Designing an antibody Fv against 3-dehydroquinate dehydratase

A glutamine on a helix of our target, 3-dehydroquinate dehydratase from a Myxococcales bacterium, meets both chains of the starting antibody. Its amide can donate and accept hydrogen bonds, and hydrophobic and charged residues lie nearby. The effects we discuss come from a structure prediction model, and real binding may differ.

Here is the target: MKIAVLNGPNLNLLGQREPELYGTTTLVDIEQQMQTLAEALRVELTFGQYNGEGELVTALQAADRVDGVILNAAAYTHTSIALRDAVLAIRPPVWGVHLTDPSTREDFRRIDYLADVVFNQTVGRGPEGYLVALQSLIQTLRTEG

And here is the starting Fv: VH: EVQLVESGGGLIQPGGSLRLSCAASGLTGDLPFMHWVRQAPGKGLEWVSVLISDKDTYYADSVKGRFTISRNNSKNTLYLQMNSLRAEDTAIYYCARQEDFTIDSWGQGTLVTVSS VL: DIQMTQSPSSVSASVGDRVTITCRASQGINKNLAWYQQKPGKAPQLLIYAASKLQSGVPPRFSGSGSGTDFTLTITSLQPEDFASYYCQQYYSPTVRTFGGGTKVEIK

Here is the predicted structure of the unmutated complex.
Amino acid sequence: MKIAVLNGPNLNLLGQREPELYGTTTLVDIEQQMQTLAEALRVELTFGQYNGEGELVTALQAADRVDGVILNAAAYTHTSIALRDAVLAIRPPVWGVHLTDPSTREDFRRIDYLADVVFNQTVGRGPEGYLVALQSLIQTLRTEG
Amino acid sequence: EVQLVESGGGLIQPGGSLRLSCAASGLTGDLPFMHWVRQAPGKGLEWVSVLISDKDTYYADSVKGRFTISRNNSKNTLYLQMNSLRAEDTAIYYCARQEDFTIDSWGQGTLVTVSS
Amino acid sequence: DIQMTQSPSSVSASVGDRVTITCRASQGINKNLAWYQQKPGKAPQLLIYAASKLQSGVPPRFSGSGSGTDFTLTITSLQPEDFASYYCQQYYSPTVRTFGGGTKVEIK
């Protein structure tokens, strides 16, 4: 079983940027925790982080042959029809991740172009949200595939 | 078939320390996803701890800072080091193994009594 | 932590009765819920996983349903071996588990 983990813009700055909002956990820390969990569950992971919308679209397209996708689209969640269309174009289920709850932040973050096209999503759990998403996606693939 | 046998339970005074052992058989390789679950006499089940790997261990709030889960893979043995024991830690302690997402193999338990 | 509220705490029933046990999570847990059966003096046994999937060897008179916060275990025709305690357990987070308080099913 192969799962692609795709991260959108600025997530390479986790652990430095806005520690009161996002904490001090880095993207590398998250990837290490996810890798440990995946190995214990006998799943292969790939990781990618992209600041460009087109790069993230292309990464989604390249994931068409994996078994599942975990996507934190970051700011593009609120702006990108291109990502929405890419999610619709690929076969694997896409599980969305949001580190914070957008409803508690700026009003312009309430628009979510991906919510109705992703298979499911995990919201407002910080870095743990990736682990919750990974376990839940693997269970779905093993029990509903 | 996986078999789990707990040992090391007994009577201990409040503030004392005790180490539980769980011998695992019928397994090959490392022991990911090992749990401790306890049950006070006449009460329900309470999750205590999980070891996903040697570096990834997690604890219930009621035992965090006092209990440490560990393993010795060469002996196929799981441990629970319990420090600063309290009367409310009195329970049968089960060693348990998770396959995939849920706990599916249990030992028969070992009794820990914390009493003066 | 995710709290699991289980009800009733006990039920008296006769062989052949339909028994329903409920479990409520303090937050949404998708389908990440298990049911365990524990007979007196024995270790628990996994009964149901993923809210509704029967573990191998579990009789079809057992069923589970629910998603999100509200879950139900049903025994459609109670048998003598079903007099036991039943526990729900969330596994929504891979790093923390929480059991419900339990339901004791007793002979009426």
């Amino acid at each position: 079983m192969k799962i692609a983990v795709l991260n959108g813009p600025n997530l390479n700055l986790l652990g430095q940027r806005e520690p009161e909002l996002y904490g001090t956990t880095t993207l590398v820390d998250i990837e290490q925790q996810m890798q440990t969990l995946a190995e214990a569950l006998r799943v292969e992971l790939t990781f990618g982080q992209y600041n460009g919308e087109g790069e993230l679209v292309t990464a989604l397209q390249a994931a068409d042959r994996v078994d599942g996708v975990i996507l934190n689209a970051a700011a593009y969640t609120h702006t990108s029809i291109a990502l929405r269309d890419a999610v619709l174009a690929i076969r694997p289920p896409v599980w969305g991740v949001h580190l914070t709850d957008p409803s508690t932040r700026e009003d312009f973050r309430r628009i979510d172009y991906l919510a109705d096209v992703v298979f499911n999503q995990t919201v407002g759990r910080g870095p743990e949200g990736y682990l919750v998403a990974l376990q839940s996606l693997i269970q779905t693939l093993r029990t509903e595939g | 078939e996986v078999q789990l046998v707990e040992s090391g339970g007994g009577l201990i005074q409040p503030g004392g320390s005790l180490r539980l052992s769980c011998a695992a058989s019928g397994l090959t390789g490392d022991l990911p996803f090992m749990h401790w679950v306890r049950q006070a006499p006449g009460k329900g089940l309470e999750w205590v701890s999980v070891l996903i790997s040697d570096k990834d261990t997690y604890y219930a709030d009621s035992v965090k800072g006092r209990f440490t889960i560990s393993r010795n893979n060469s002996k196929n043995t799981l441990y629970l080091q319990m420090n600063s024991l309290r009367a409310e830690d009195t329970a049968i302690y089960y060693c348990a193994r998770q396959e995939d997402f849920t706990i599916d193999s249990w030992g028969q338990g070992t009794l820990v009594t914390v009493s003066s | 932590d995710i709290q699991m509220t289980q009800s009733p705490s006990s039920v008296s029933a006769s062989v052949g009765d339909r028994v329903t046990i409920t479990c409520r999570a303090s937050q949404g847990i998708n389908k990440n819920l298990a049911w365990y059966q524990q007979k007196p003096g024995k270790a628990p046994q996994l009964l149901i996983y993923a809210a509704s999937k029967l573990q191998s060897g579990v009789p079809p008179r057992f069923s589970g349903s629910g998603s999100g916060t509200d879950f139900t275990l049903t025994i459609t025709s109670l048998q003598p071996e079903d007099f036991a305690s039943y526990y729900c357990q969330q596994y929504y987070s891979p790093t923390v588990r929480t059991f419900g308080g339990g339901t004791k099913v007793e002979i009426k």

Numbering runs sequentially along each chain. Binder residues are marked VH or VL; all others, including that glutamine, Q139, belong to the target. Each step is compared with the baseline, the best design so far.

We begin with VH I52L and VL P94G. The isoleucine grazes T36 and A40, while the proline rests against L37, L131, V132 and Q135. Predicted affinity decreases sharply, and the model cannot place the antibody reliably. Glycine probably gives up both hydrophobic contact and loop rigidity, though the leucine may contribute.

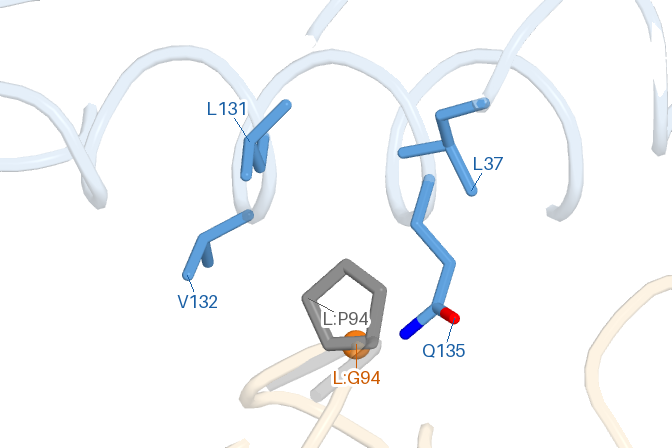
VL P94G overlaid on the baseline pose near L37, L131, V132 and Q135, with the old side chain gray, the new residue orange and the target blue. Dashes in these pictures mark polar contacts in a single prediction; the discussion ignores those that don't recur across predictions.

Next come VH D100N, at an aspartate forming salt bridges with R42 and R142, and VL S93P, at a serine hydrogen-bonded to E128. The pair is predicted to be very harmful, leaving no trustworthy pose. Asparagine lacks the charge and proline the hydroxyl, so either loss could be responsible.

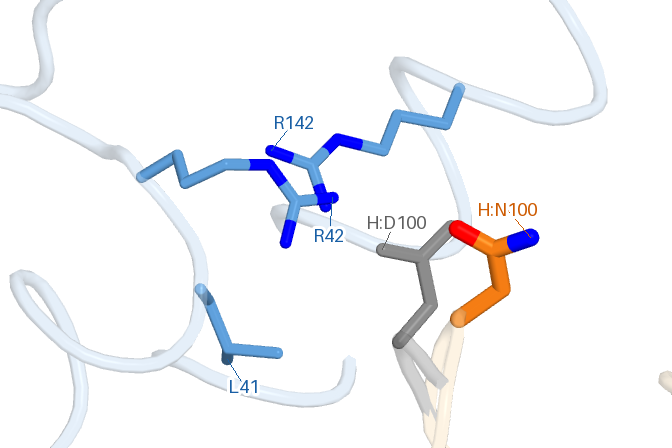
VH D100N overlaid on the baseline pose near L41, R42 and R142.

With VH D56S and VL A50K, we change an aspartate that packs against and hydrogen-bonds to T36, and an alanine lying against Q139. Predicted affinity is far lower, and the placement becomes uncertain. A long lysine may not fit where a methyl group sits, although the shorter serine could also matter.

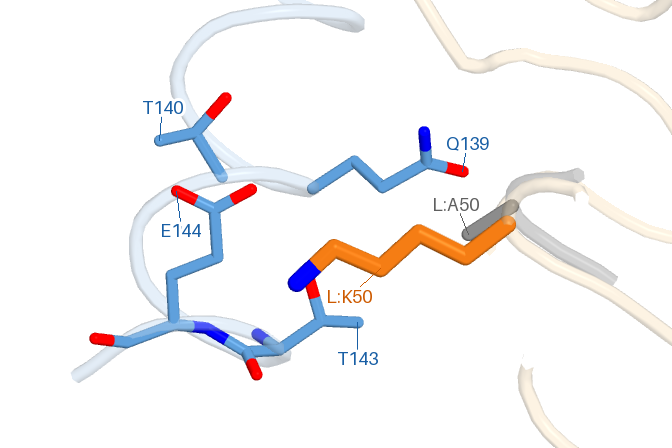
VL A50K overlaid on the baseline pose near Q139, T140, T143 and E144.

Now take VH D56R, again at the T36 contact, with VL Y91R. This tyrosine packs against Q139, hydrogen-bonds to it, and makes a backbone hydrogen bond to Q135. The step is predicted to weaken binding. The antibody adopts a different pose, with VH R56 bonding to Q61 and VL R91 to T46, suggesting that the original site accommodates this pair poorly.

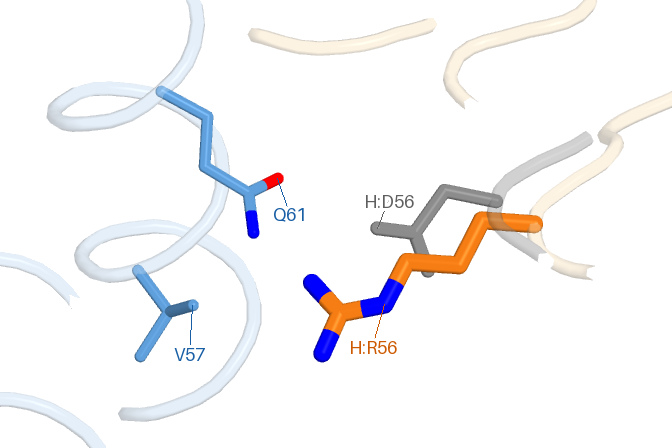
VH D56R near V57 and Q61, with the baseline binder overlaid on the new pose.

VL K31R alters a lysine paired with E144, and VL Y91F removes the hydroxyl from the tyrosine at Q139. Predicted affinity decreases. The pose shifts, leaving the new residues only brushing Q32 and T46, respectively. VH F101 loses R142, VL N32 loses S136, and VL P94 loses Q135. The hydroxyl may help hold the antibody in register.

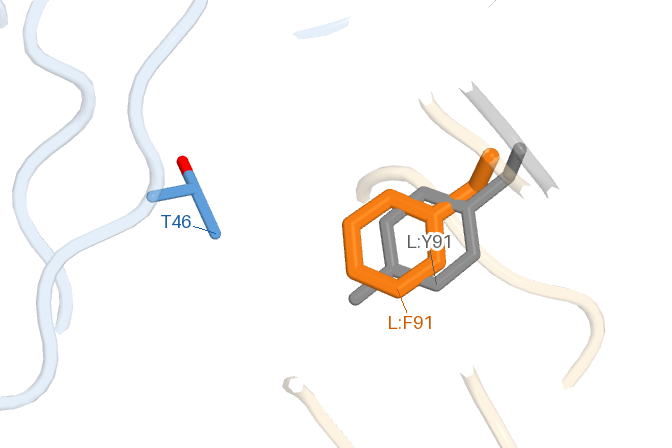
VL Y91F near T46, with the baseline binder overlaid on the shifted pose.

We return to the residues facing T36 and Q139 with VH D56W and VL Y91V. Here predicted affinity is lower. Tryptophan spreads over Q32, Q33 and T36, keeping a hydrogen bond to T36, and further contacts appear elsewhere. Valine retains the backbone bond to Q135 but loses Q139, and the VL K31 salt bridge disappears. Those losses seem to outweigh the added surface.

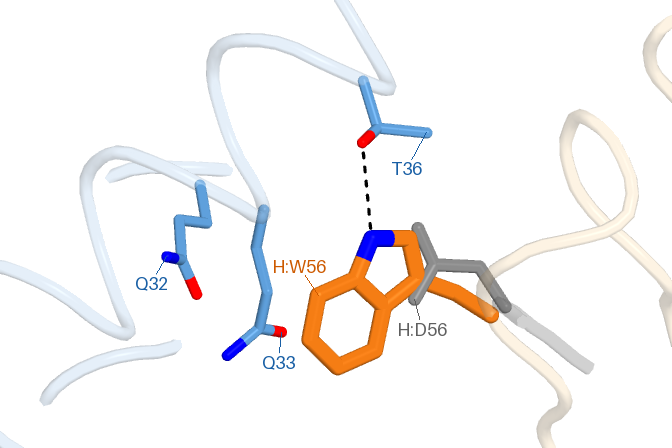
VH D56W beside Q32, Q33 and T36.

Consider VL Y92S with VL R97Q. The tyrosine lies against R125 and V132, with a backbone bond to Q135, which the arginine scarcely reaches. Predicted affinity increases, and both substitutions enter the baseline. Neither new residue makes much contact, but VL K31 gains a backbone bond to Q139, VL S93 packs against E128, and VL T95 hydrogen-bonds to E128. The benefit may be indirect, through resettling of the loops.

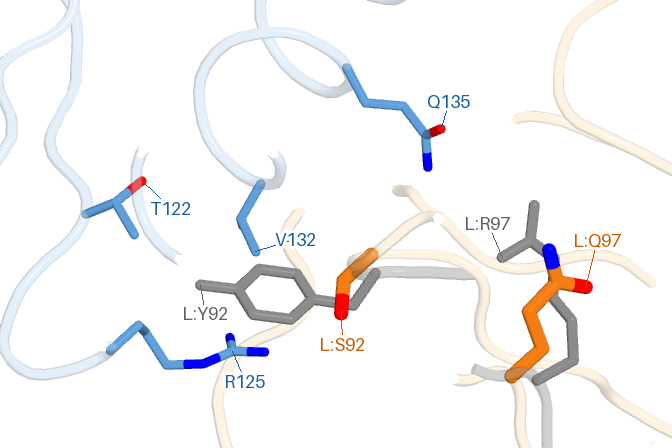
VL Y92S and VL R97Q, shown with T122, R125, V132 and Q135.

VH F33L then replaces a ring touching L37, A40 and L41, while VL S92Y restores tyrosine where serine only skims the target. This is predicted to strengthen binding, so both carry forward, alongside VL Q97. Leucine packs against just A40, and tyrosine again covers R125 and V132. VH I52 gains L37, VL P94 gains V132, and VH D100 regains its R42 salt bridge, though VL S93 loses its packing on E128. Perhaps the smaller leucine lets its neighbours approach, but the tyrosine may share the credit.

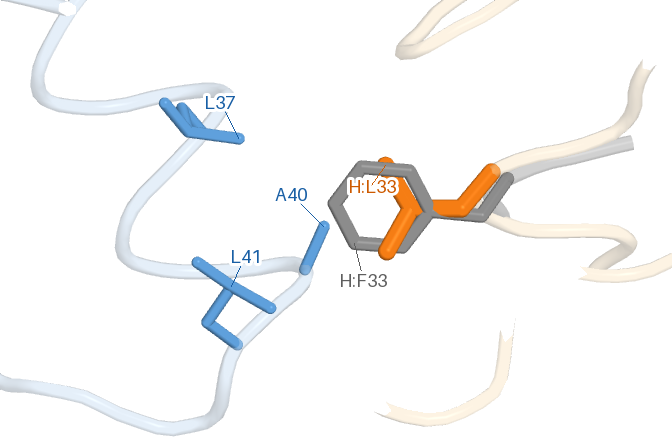
VH F33L beside L37, A40 and L41.

Our next pair is VH D100I, at the aspartate bridging R42 and R142, and VL K31Y, at the lysine near E144. Predicted affinity decreases steeply, with no dependable pose. Both remove a charge complementary to the target, a plausible cause that we cannot assign to either alone.

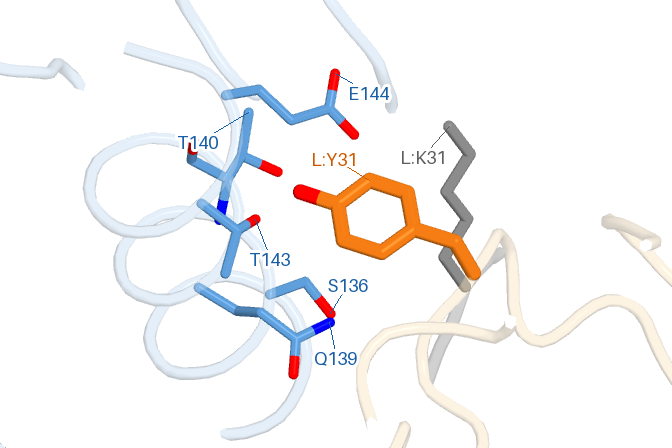
VL K31Y overlaid on the baseline pose near S136, Q139, T140, T143 and E144.

VH L33H changes the leucine on A40, and VH F101I changes a ring nestled among L41, Q135, I138, Q139 and R142. Together they are predicted to weaken binding greatly, and no convincing complex emerges. Histidine may be too polar for its spot, or isoleucine, branched near the backbone, may be the wrong shape.

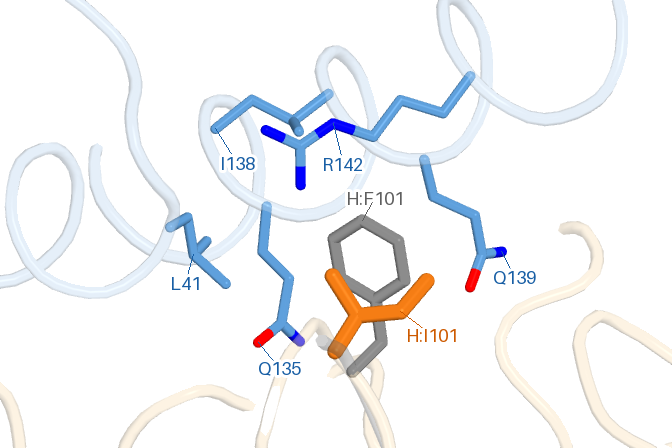
VH F101I overlaid on the baseline pose among L41, Q135, I138, Q139 and R142.

At the rim, VH S53N and VL K53R replace residues that only graze T36 and T143, respectively. Predicted affinity is higher, and both join the baseline. Asparagine hydrogen-bonds to E39, while arginine lies against T143 and bonds to its backbone. VH K55 now packs against T36, although VH D56 loses its hydrogen bond there. Longer polar side chains apparently reach partners that were previously too distant.

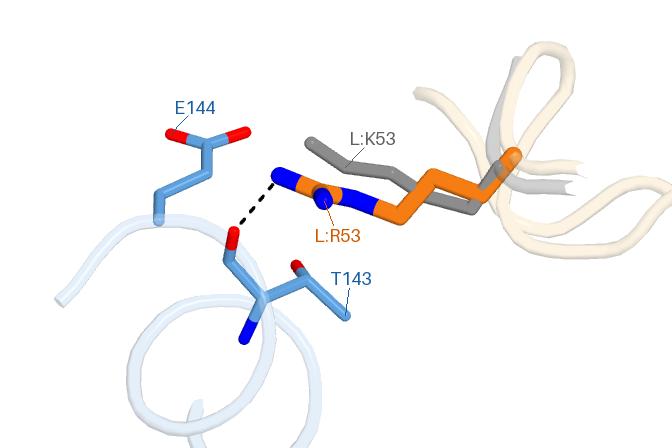
VL K53R beside T143 and E144.

Now we try VH K55T, at that T36 contact, and VL Y92E, at the tyrosine covering R125 and V132. The step is predicted to be harmless but brings no gain, so the baseline stays. Threonine hardly reaches T36, while glutamate keeps the tyrosine's packing partners. VL N30 gains a hydrogen bond to N120 as VL Q27 loses one to R125, changes that may offset each other.

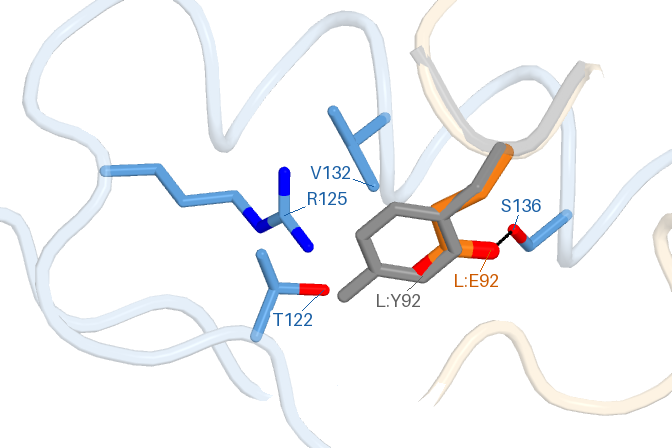
VL Y92E, shown with T122, R125, V132 and S136.

VH F101L revisits the ring between L41 and R142, paired with VL K31R, at a lysine now only lightly touching Q139 and E144. Predicted affinity is essentially unchanged, and we keep the baseline. Leucine preserves the ring's contacts except R142. Arginine forms a salt bridge with E144 and a backbone bond to Q139, while VH D100 loses its bridge to R42. Gains and losses probably balance. Tolerance of VL K31R here also points toward VL Y91F as the cause of their earlier joint setback.

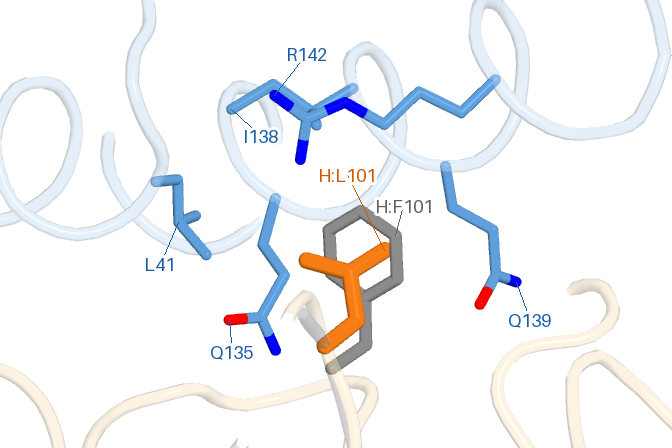
VH F101L among L41, Q135, I138, Q139 and R142.

VH L33A trims the leucine on A40, and VL Y91F again alters the tyrosine bonded to Q139. Predicted affinity is much lower, and the model finds no reliable pose. This fits a role for the tyrosine hydroxyl, though alanine may also leave a gap.

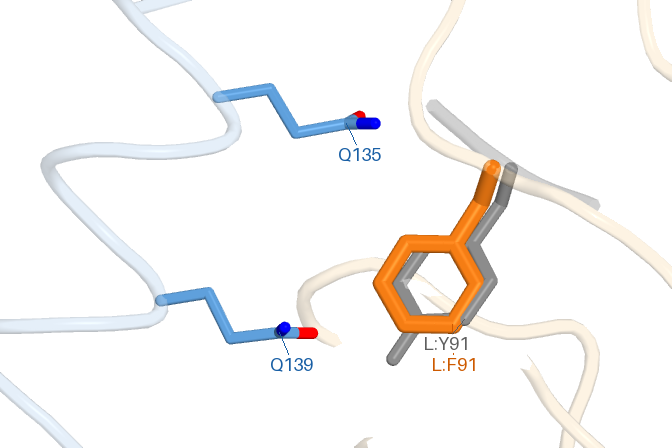
VL Y91F overlaid on the baseline pose near Q135 and Q139.

The best design overall carries VH F33L, VH S53N, VL K53R and VL R97Q. Its interface is confidently modelled, and its predicted affinity is far higher than at the start.

Here is its sequence: VH: EVQLVESGGGLIQPGGSLRLSCAASGLTGDLPLMHWVRQAPGKGLEWVSVLINDKDTYYADSVKGRFTISRNNSKNTLYLQMNSLRAEDTAIYYCARQEDFTIDSWGQGTLVTVSS VL: DIQMTQSPSSVSASVGDRVTITCRASQGINKNLAWYQQKPGKAPQLLIYAASRLQSGVPPRFSGSGSGTDFTLTITSLQPEDFASYYCQQYYSPTVQTFGGGTKVEIK

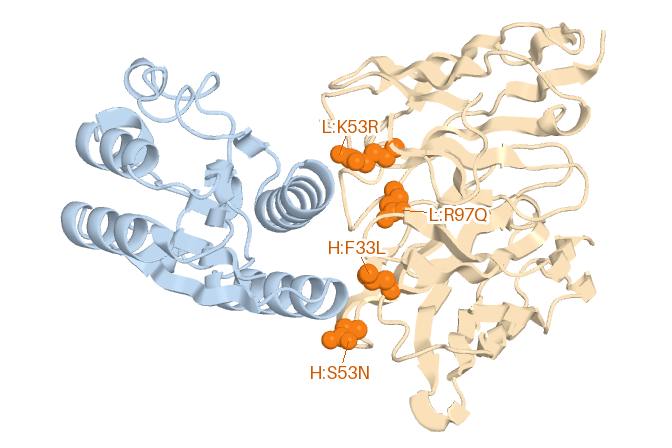
The final complex, with the target pale blue, the binder pale orange and side chains that differ from the start as orange spheres.

So what does this target want? Since substitutions come in pairs, individual preferences are inferences. At the centre, the predictions favor tyrosine at VL 91 and asparagine at VL 32 to hydrogen-bond with Q139, with a small alanine at VL 50 alongside. They favor proline at VL 94 against L37, L131 and V132, phenylalanine or leucine at VH 101 against L41 and I138, and leucine at VH 33 against A40. Aspartate at VH 100 complements R42 and R142, and serine at VL 93 bonds to E128.

Around the rim, they favor polar reach: asparagine at VH 53 toward E39, arginine at VL 53 toward T143, and lysine or arginine at VL 31 near E144. VL 92 appears permissive, and VL 97 does well as glutamine without steady contact. The predictions argue against replacing VL Y91 or VL P94, neutralizing VH D100, crowding VL 50, or making VH 33 tiny or polar.